The target is a type II toxin-antitoxin system VapC family toxin from an Omnitrophica bacterium.

Target sequence: MIGVDTNILVRLIVQDEPSQFKKALRLIQEVEVGKEQLFINDVVLAELSWVLSATYEYSKEEIAGVLERMVSNPSIVLRNPDLVVLAIRSFRSSSADFSDCLLNSLNQAQGCETTYTFDKKASKLPGMKLA

Starting minibinder sequence: QRRRSPARERLLRLARRLIEDFGLPDAAEAALTELGDEDLPEDERSELKREVRREVREARRRRQ

The two are predicted to dock like this:
């Protein structure tokens, strides 16, 4: 099992740096040849969603599509795939960003009665309250 | 066609994974440019580019 950081994924998705894009492609091929899987942790998913929105101006629909492909990709292992599916659903149906949707689903699964936030958009998610 | 070269098979597999599993059809086309320096005969390279471009178009139509 091979881990990747956010920048590996950004180079594949955005393709804005040819040298690093080429290296990321070779990594995917080497992992396949070695019969390994790619591990993407929750921190990377949250950071990727933010980078795509803030730096590259991806729409909510585009970001949700990227995340859905990661969940359904047979070569990708997520720590909490069912919780990521729930977070994507909340992301599509609310005004909250993905990071808030993900942390809410993770906190609810941990048994948090409530998650407090100063973010008005996030506070509208079931299980969150404005502090 | 005759038995395909291993280089062609590796590139085609990569392109199909980028299209279908990663949902990155633009990356699949770019990969043929960036990795196209492998030992691949020009006729196989041209055929591969046409095949991938067709699969990209099909994948884009399925989404819209």
């Amino acid at each position: 099992m091979i881990g990747v950081d956010t920048n590996i994924l950004v180079r594949l998705i955005v393709q804005d740096e040819p040298s690093q894009f080429k290296k990321a492609l070779r990594l995917i091929q080497e992992v396949e040849v070695g019969k390994e899987q790619l591990f993407i942790n929750d921190v990377v998913l949250a950071e990727l969603s933010w980078v795509l929105s803030a730096t590259y101006e991806y729409s909510k629909e585009e970001i949700a599509g990227v995340l859905e492909r990661m969940v359904s990709n047979p070569s990708i292992v997520l720590r909490n795939p069912d919780l990521v599916v729930l977070a994507i659903r909340s992301f599509r149906s609310s005004s909250a960003d993905f990071s808030d949707c993900l942390l809410n689903s993770l906190n609810q699964a941990q048994g948090c009665e409530t998650t407090y936030t100063f973010d008005k958009k996030a506070s509208k998610l079931p299980g969150m309250k404005l502090a | 066609q005759r038995r395909r070269s291993p280089a062609r098979e590796r590139l085609l597999r990569l392109a199909r994974r980028l299209i279908e599993d990663f949902g990155l059809p633009d990356a699949a086309e770019a990969a043929l440019t960036e990795l196209g320096d492998e030992d691949l005969p020009e006729d196989e390279r041209s055929e591969l580019k046409r095949e991938v471009r067709r699969e990209v178009r099909e994948a884009r139509r399925r989404r819209q």

Every structure here, and every gain, loss or neutral effect, is a computational estimate rather than a measurement.

## Step 1: Leu14Lys

Does the binder substitution Leu14Lys give a stronger binder, a weaker binder or no change?

Prediction: A much weaker binder. In the starting design, which remains the baseline, Leu14 on helix 1 rests against the target's Leu25, Ile28 and Gln29. The variant cannot be placed reliably on the target, plausibly because lysine brings a charge into a largely nonpolar patch.

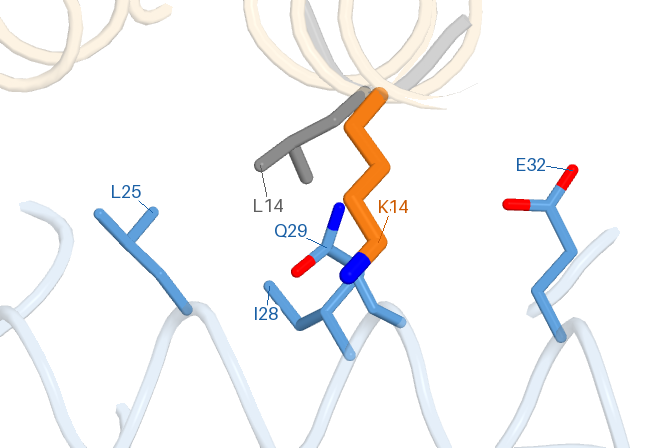
Leu14Lys laid onto the earlier design's pose, with the old side chain gray, the new one orange, and target Leu25, Ile28, Gln29 and Glu32 blue. These views use one predicted model apiece and draw its polar contacts as dashes; the text follows the consensus of the predictions, so the two can differ.

## Step 2: Leu14Met and Ala27Leu

Does the variant with Leu14Met and Ala27Leu lose or gain affinity relative to the baseline?

Prediction: It loses a great deal, and no dependable binding arrangement emerges. Methionine is more flexible than the leucine it replaces, while Ala27, on helix 2, lies against target Phe21, where a larger side chain may not fit. Either substitution could be responsible.

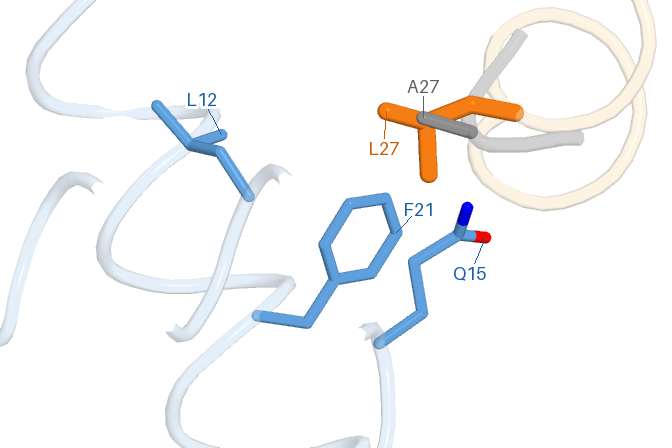
Ala27Leu with target Leu12, Gln15 and Phe21.

## Step 3: Leu32Ala

Would Leu32Ala be expected to raise or lower binding?

Prediction: Raise it, most likely. Neither residue at this helix 2 position touches the target steadily. Elsewhere, binder Leu35 gains contact with target Arg26, and binder Glu38 forms salt bridges with target Lys22 and Arg26, although binder Leu14 loses target Leu25. The smaller side chain may let helix 2 settle differently. Leu32Ala joins the baseline.

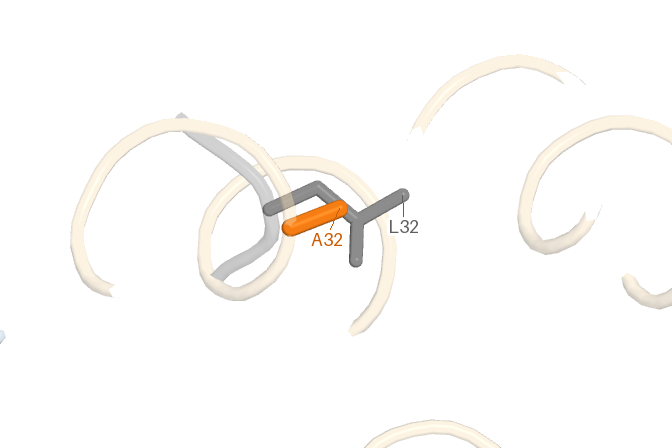
Leu32Ala, with no target residue close enough to draw.

## Step 4: Arg13Gln and Ala27Met

Do Arg13Gln and Ala27Met compromise binding relative to the baseline?

Prediction: Yes, severely, leaving the binder's placement uncertain. Arg13 on helix 1 forms a salt bridge with target Glu32, which neutral glutamine cannot do, and methionine adds bulk where binder Ala27 meets target Phe21. The two effects cannot be separated.

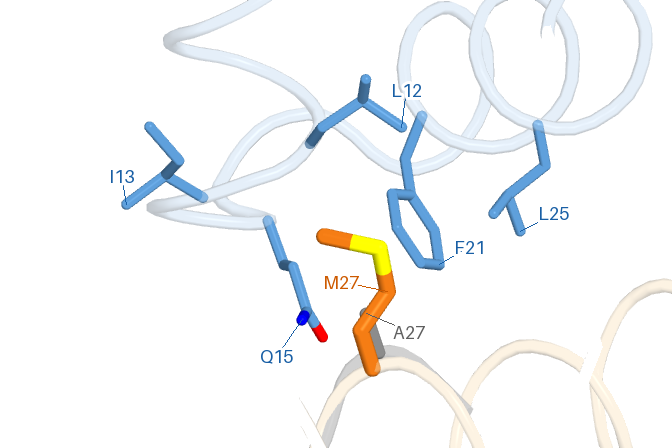
Ala27Met with target Leu12, Ile13, Gln15, Phe21 and Leu25.

## Step 5: Leu14Thr and Leu35Ala

Should you expect Leu14Thr with Leu35Ala to boost binding?

Prediction: No, expect a steep decline. Binder Leu14 contacts target Ile28 and Gln29, while Leu35 on helix 2 lies against target Lys22, Leu25 and Arg26. The variant yields no trustworthy complex, perhaps because shortening both leucines strips nonpolar surface from both contacting helices.

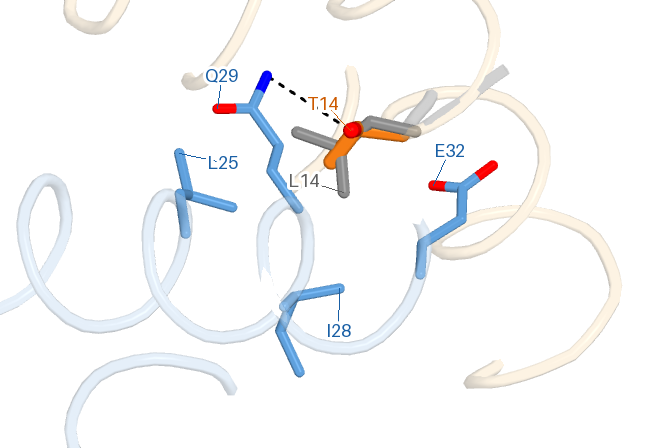
Leu14Thr with target Leu25, Ile28, Gln29 and Glu32.

## Step 6: Gly23Glu and Glu38Tyr

Where does Gly23Glu with Glu38Tyr belong: stronger binder, weaker binder or no change?

Prediction: Much weaker binder, with no clear docking position. Tyrosine cannot keep binder Glu38's salt bridges to target Lys22 and Arg26. Binder Gly23 only grazes target Arg69, but its loop may need glycine's backbone freedom. Either loss could matter.

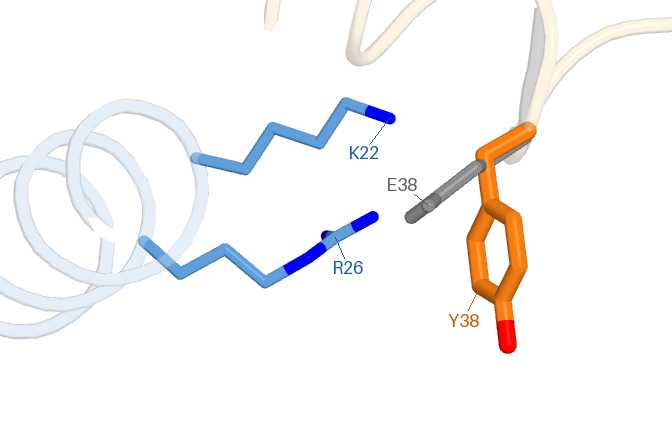
Glu38Tyr with target Lys22 and Arg26.

## Step 7: Arg10Leu and Ala27Tyr

Is affinity lost or gained with Arg10Leu and Ala27Tyr?

Prediction: Much is lost, and the bound arrangement is unresolved. Arg10 on helix 1 merely brushes target Gln29 and Val33, so suspicion falls on the bulky tyrosine facing target Phe21. Every enlargement of binder Ala27 so far has fared badly, though always alongside another substitution.

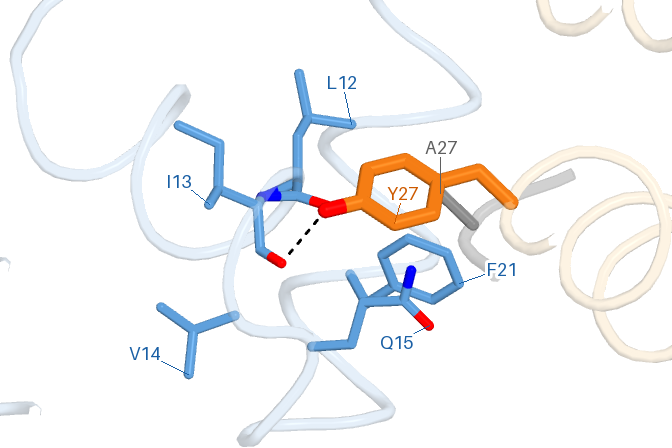
Ala27Tyr with target Leu12, Ile13, Val14, Gln15 and Phe21.

## Step 8: Arg10Ser and Phe22Thr

Relative to the baseline, would Arg10Ser with Phe22Thr raise or lower binding?

Prediction: Lower it sharply, most likely. Binder Arg10 is peripheral, but Phe22 on helix 1 nestles among target Leu12, Ile28 and Leu38. Small, polar threonine probably leaves that hydrophobic pocket underfilled, although there is no reliable complex to inspect and Arg10Ser may contribute.

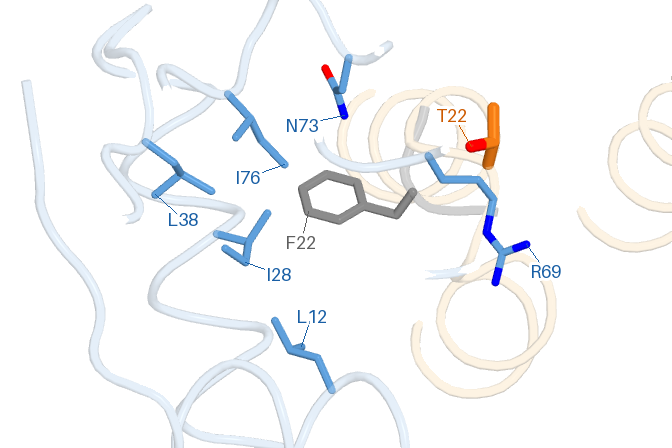
Phe22Thr with target Leu12, Ile28, Leu38, Arg69, Asn73 and Ile76.

## Step 9: Arg13Ser and Phe22Trp

Do Arg13Ser and Phe22Trp compromise binding?

Prediction: No, they improve it. Binder Trp22 keeps phenylalanine's contacts with target Leu12, Ile28 and Leu38 and also reaches target Leu9 and Ile76. Binder Ser13 makes a hydrogen bond to target Glu32 in place of arginine's salt bridge and packing. The larger ring plausibly fills the pocket better, but neither substitution is tested alone. Both join the baseline.

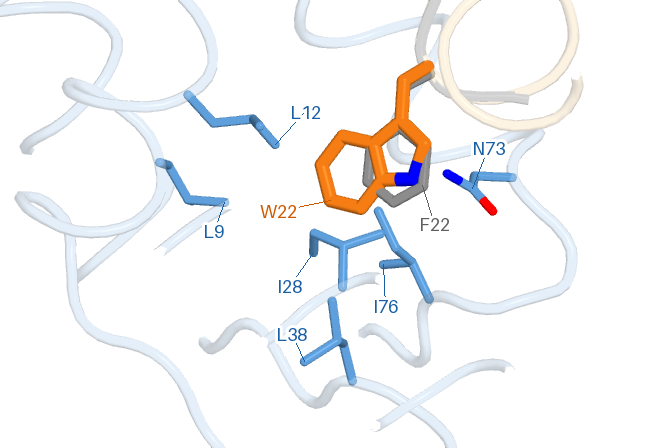
Phe22Trp with target Leu9, Leu12, Ile28, Leu38, Asn73 and Ile76.

## Step 10: Glu34Val

Should you expect Glu34Val to boost binding?

Prediction: No, expect little change. Glu34 on helix 2 skims target Lys22, and valine sits more snugly against it, but binder Leu18 loses contact with target Leu25. The gain and loss may offset each other. The baseline keeps Glu34.

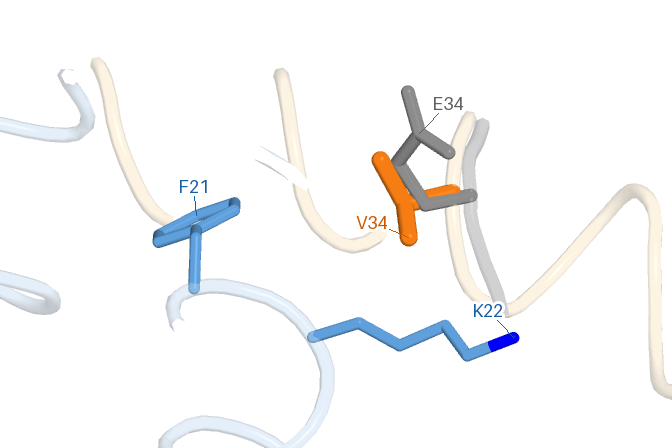
Glu34Val with target Phe21 and Lys22.

## Step 11: Glu34Asp

Which bin fits Glu34Asp: stronger binder, weaker binder or no change?

Prediction: Weaker binder. Aspartate keeps the charge and, like glutamate, hardly meets target Lys22. However, binder Ala31 loses target Leu25, and binder Glu38 loses its packing and salt bridge with target Lys22. The cost seems indirect, perhaps because aspartate suits a helix less well.

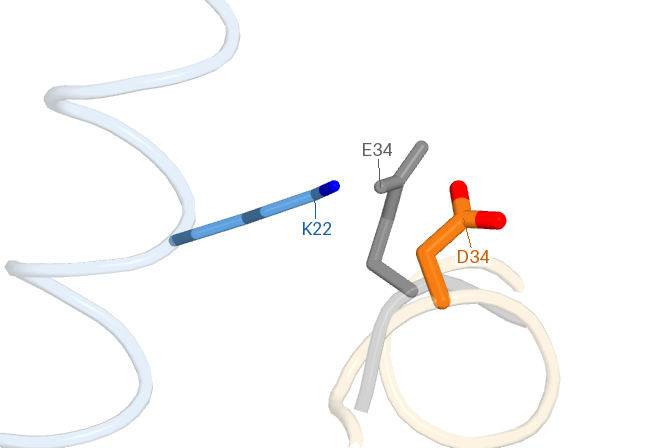
Glu34Asp with target Lys22.

## Step 12: Leu24Phe and Asp26Asn

Does the variant with Leu24Phe and Asp26Asn lose or gain affinity?

Prediction: It loses heavily, and no convincing complex emerges. Leu24, in the binder's loop, fits against target Leu12 and Ile13, where a rigid ring may be too large. Asp26 on helix 2 only grazes target Gln15, though removing its charge could also matter.

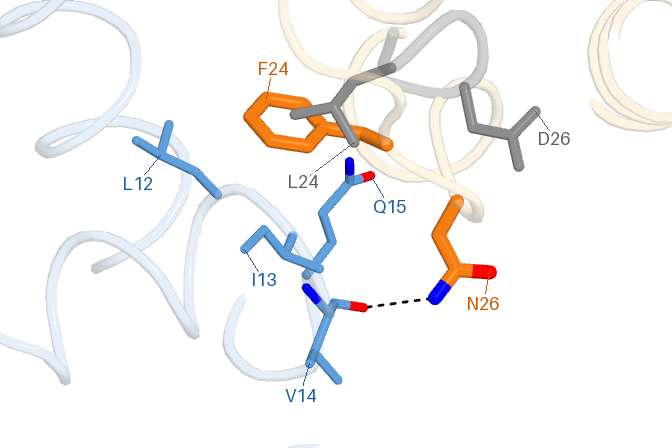
Leu24Phe and Asp26Asn with target Leu12, Ile13, Val14 and Gln15.

## Step 13: Glu38Asp and Glu47Asp

Would Glu38Asp with Glu47Asp be expected to raise or lower binding?

Prediction: Neither; binding likely stays about the same. Binder Asp38 gives up packing against target Lys22 but keeps the salt bridges to it and to target Arg26, suggesting that charge matters more here than length. Position 47 on helix 3 has no lasting target contact either way. The baseline stands.

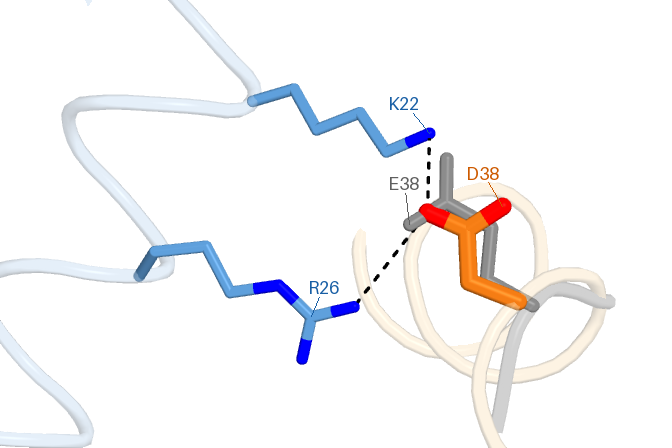
Glu38Asp with target Lys22 and Arg26.

## Step 14: Arg45Ala

Does Arg45Ala compromise binding relative to the baseline?

Prediction: No, it roughly matches it. Neither arginine nor alanine at this helix 3 position engages the target steadily. Binder Leu18 loses target Leu25 without evident cost. The substitution is not kept.

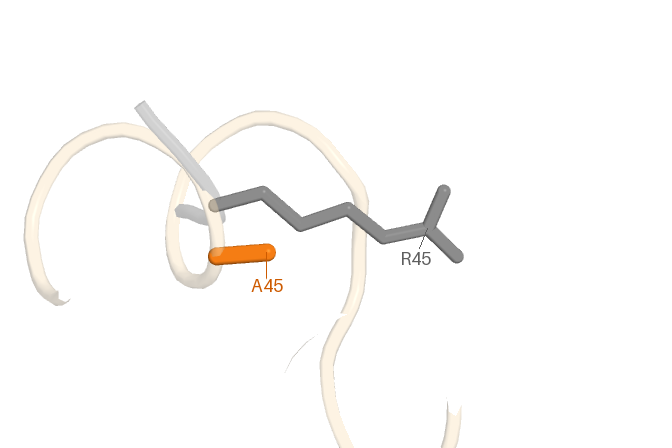
Arg45Ala, with no target residue near enough to show.

## Step 15: Glu20Asp and Arg45Ala

Should you expect a boost from Glu20Asp with Arg45Ala?

Prediction: No, expect essentially no change. Position 20 on helix 1 keeps its backbone hydrogen bond with target Arg69, and binder position 45 still makes no steady contact. Binder Leu18 again loses target Leu25. Neither substitution is carried forward.

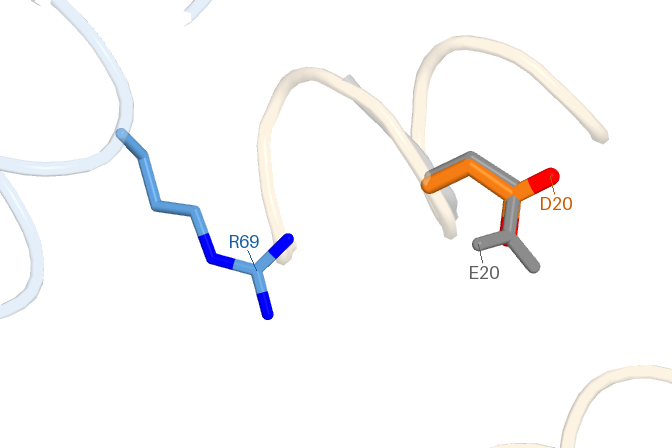
Glu20Asp with target Arg69.

## Step 16: Glu20Asp

Does Glu20Asp alone give a stronger binder, a weaker binder or no change?

Prediction: No appreciable change, so the baseline stands. The backbone hydrogen bond with target Arg69 persists, apparently indifferent to side-chain length. Binder Leu18 keeps target Leu25 this time, which suggests that Arg45Ala lies behind that loss in the previous step.

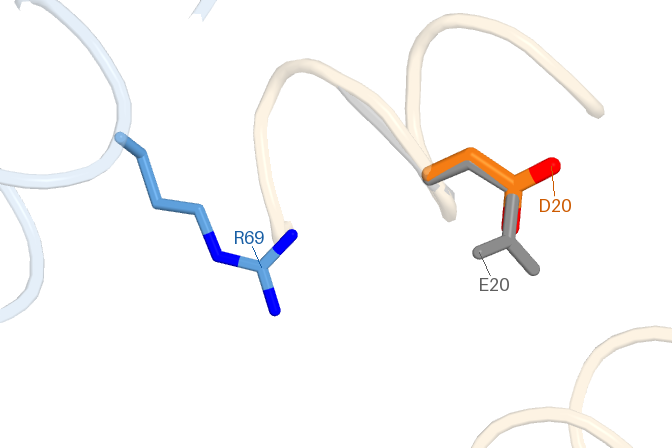
Glu20Asp beside target Arg69.

## Step 17: Arg63Trp

Does the Arg63Trp variant lose or gain affinity?

Prediction: Neither gain nor loss. Arg63 on helix 3 sits near target Arg69, another positive charge. Tryptophan removes that pairing but makes only glancing contact, so any repulsion is probably minor. The baseline keeps Arg63.

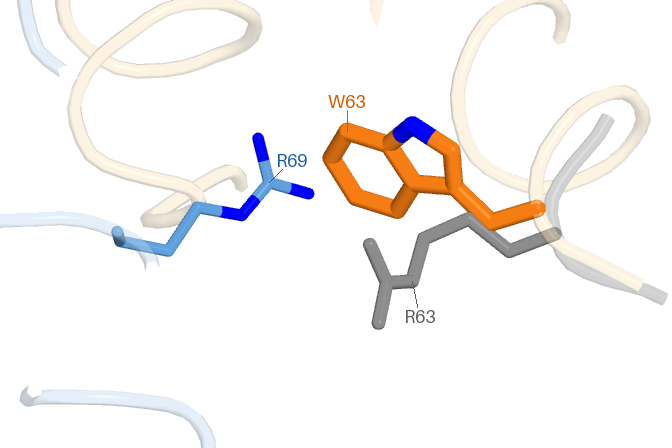
Arg63Trp with target Arg69.

## Step 18: Leu14Val

Relative to the baseline, would Leu14Val raise or lower binding?

Prediction: Lower it, most likely. Valine keeps leucine's contact with target Gln29 but no longer reaches target Ile28. Binder Leu18 also loses target Leu25, and binder Leu35 loses target Lys22. Being nonpolar seems insufficient at position 14, where leucine's reach and shape probably count too.

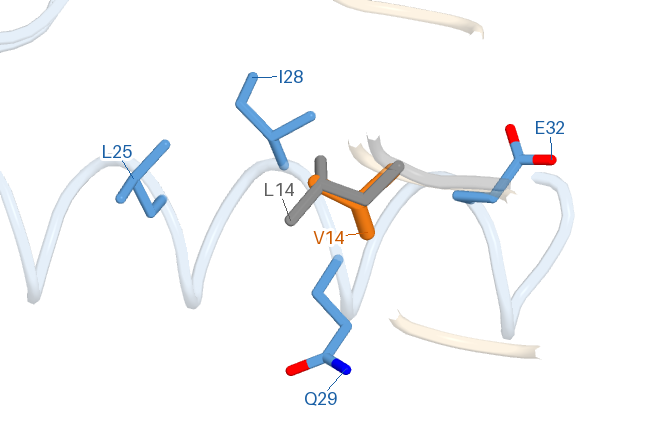
Leu14Val with target Leu25, Ile28, Gln29 and Glu32.

## Step 19: Trp22Ile and Ala30Leu

Do Trp22Ile and Ala30Leu compromise binding?

Prediction: Yes, severely, and the binder's position becomes uncertain. Isoleucine probably cannot span the pocket that tryptophan occupies among target Leu9, Leu12, Ile28, Leu38 and Ile76. On helix 2, leucine may crowd target Phe21, where binder Ala30 fits. Either or both could explain the loss.

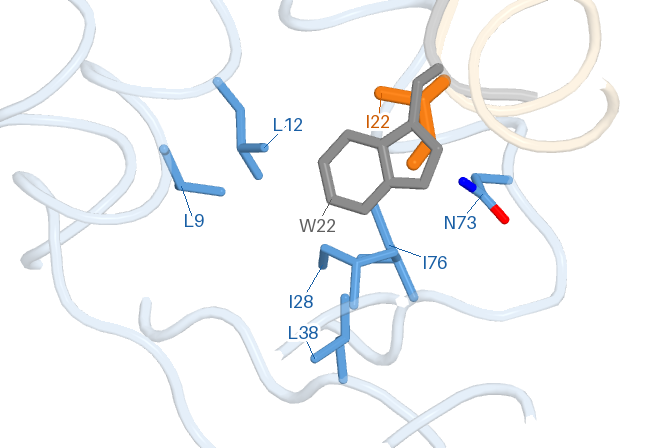
Trp22Ile with target Leu9, Leu12, Ile28, Leu38, Asn73 and Ile76.

## What this target wants

The best design comes from step 9. It carries Arg13Ser, Phe22Trp and Leu32Ala and is predicted to bind better than the starting design.

Final sequence: QRRRSPARERLLSLARRLIEDWGLPDAAEAAATELGDEDLPEDERSELKREVRREVREARRRRQ

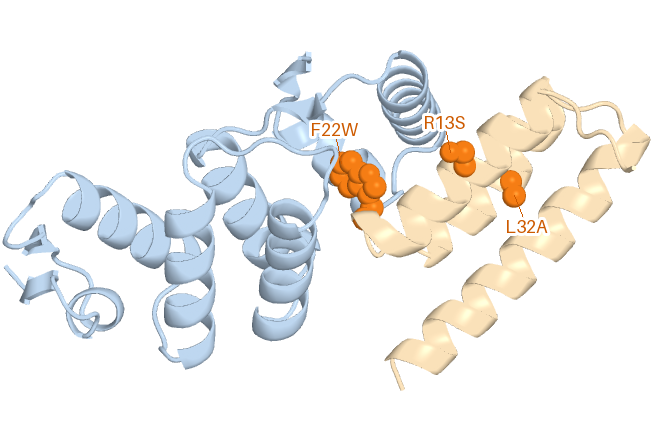
The final complex, with the target pale blue, the binder pale orange and the side chains that differ from the start as orange spheres.

The predictions favor a hydrophobic center, with a large aromatic side chain at binder position 22, tryptophan in the best design, in the target pocket around Leu12, Ile28 and Leu38. Binder leucines complete it: Leu14 against target Ile28, Leu24 against target Leu12 and Ile13, and Leu18 and Leu35 against target Leu25. Alanine appears to suit binder positions 27 and 30, facing target Phe21, and 31, facing target Leu25. At binder position 32 it seems to help indirectly.

Around the edge, the predictions favor acidic side chains facing target Lys22 and Arg26. Either acid serves at binder position 38, and binder Asp39 also pairs with target Arg26 in the final model. Serine at binder position 13 supplies a polar partner for target Glu32, while the substitutions tried at position 20 and on helix 3 make little difference.

The predictions argue against lysine or valine at binder position 14 and aspartate at 34. Less certainly, because the evidence comes from paired substitutions, they also disfavor adding bulk at 24, 27 or 30, shrinking 22 or 35, and giving up the glycine at 23 or the negative charge at 38.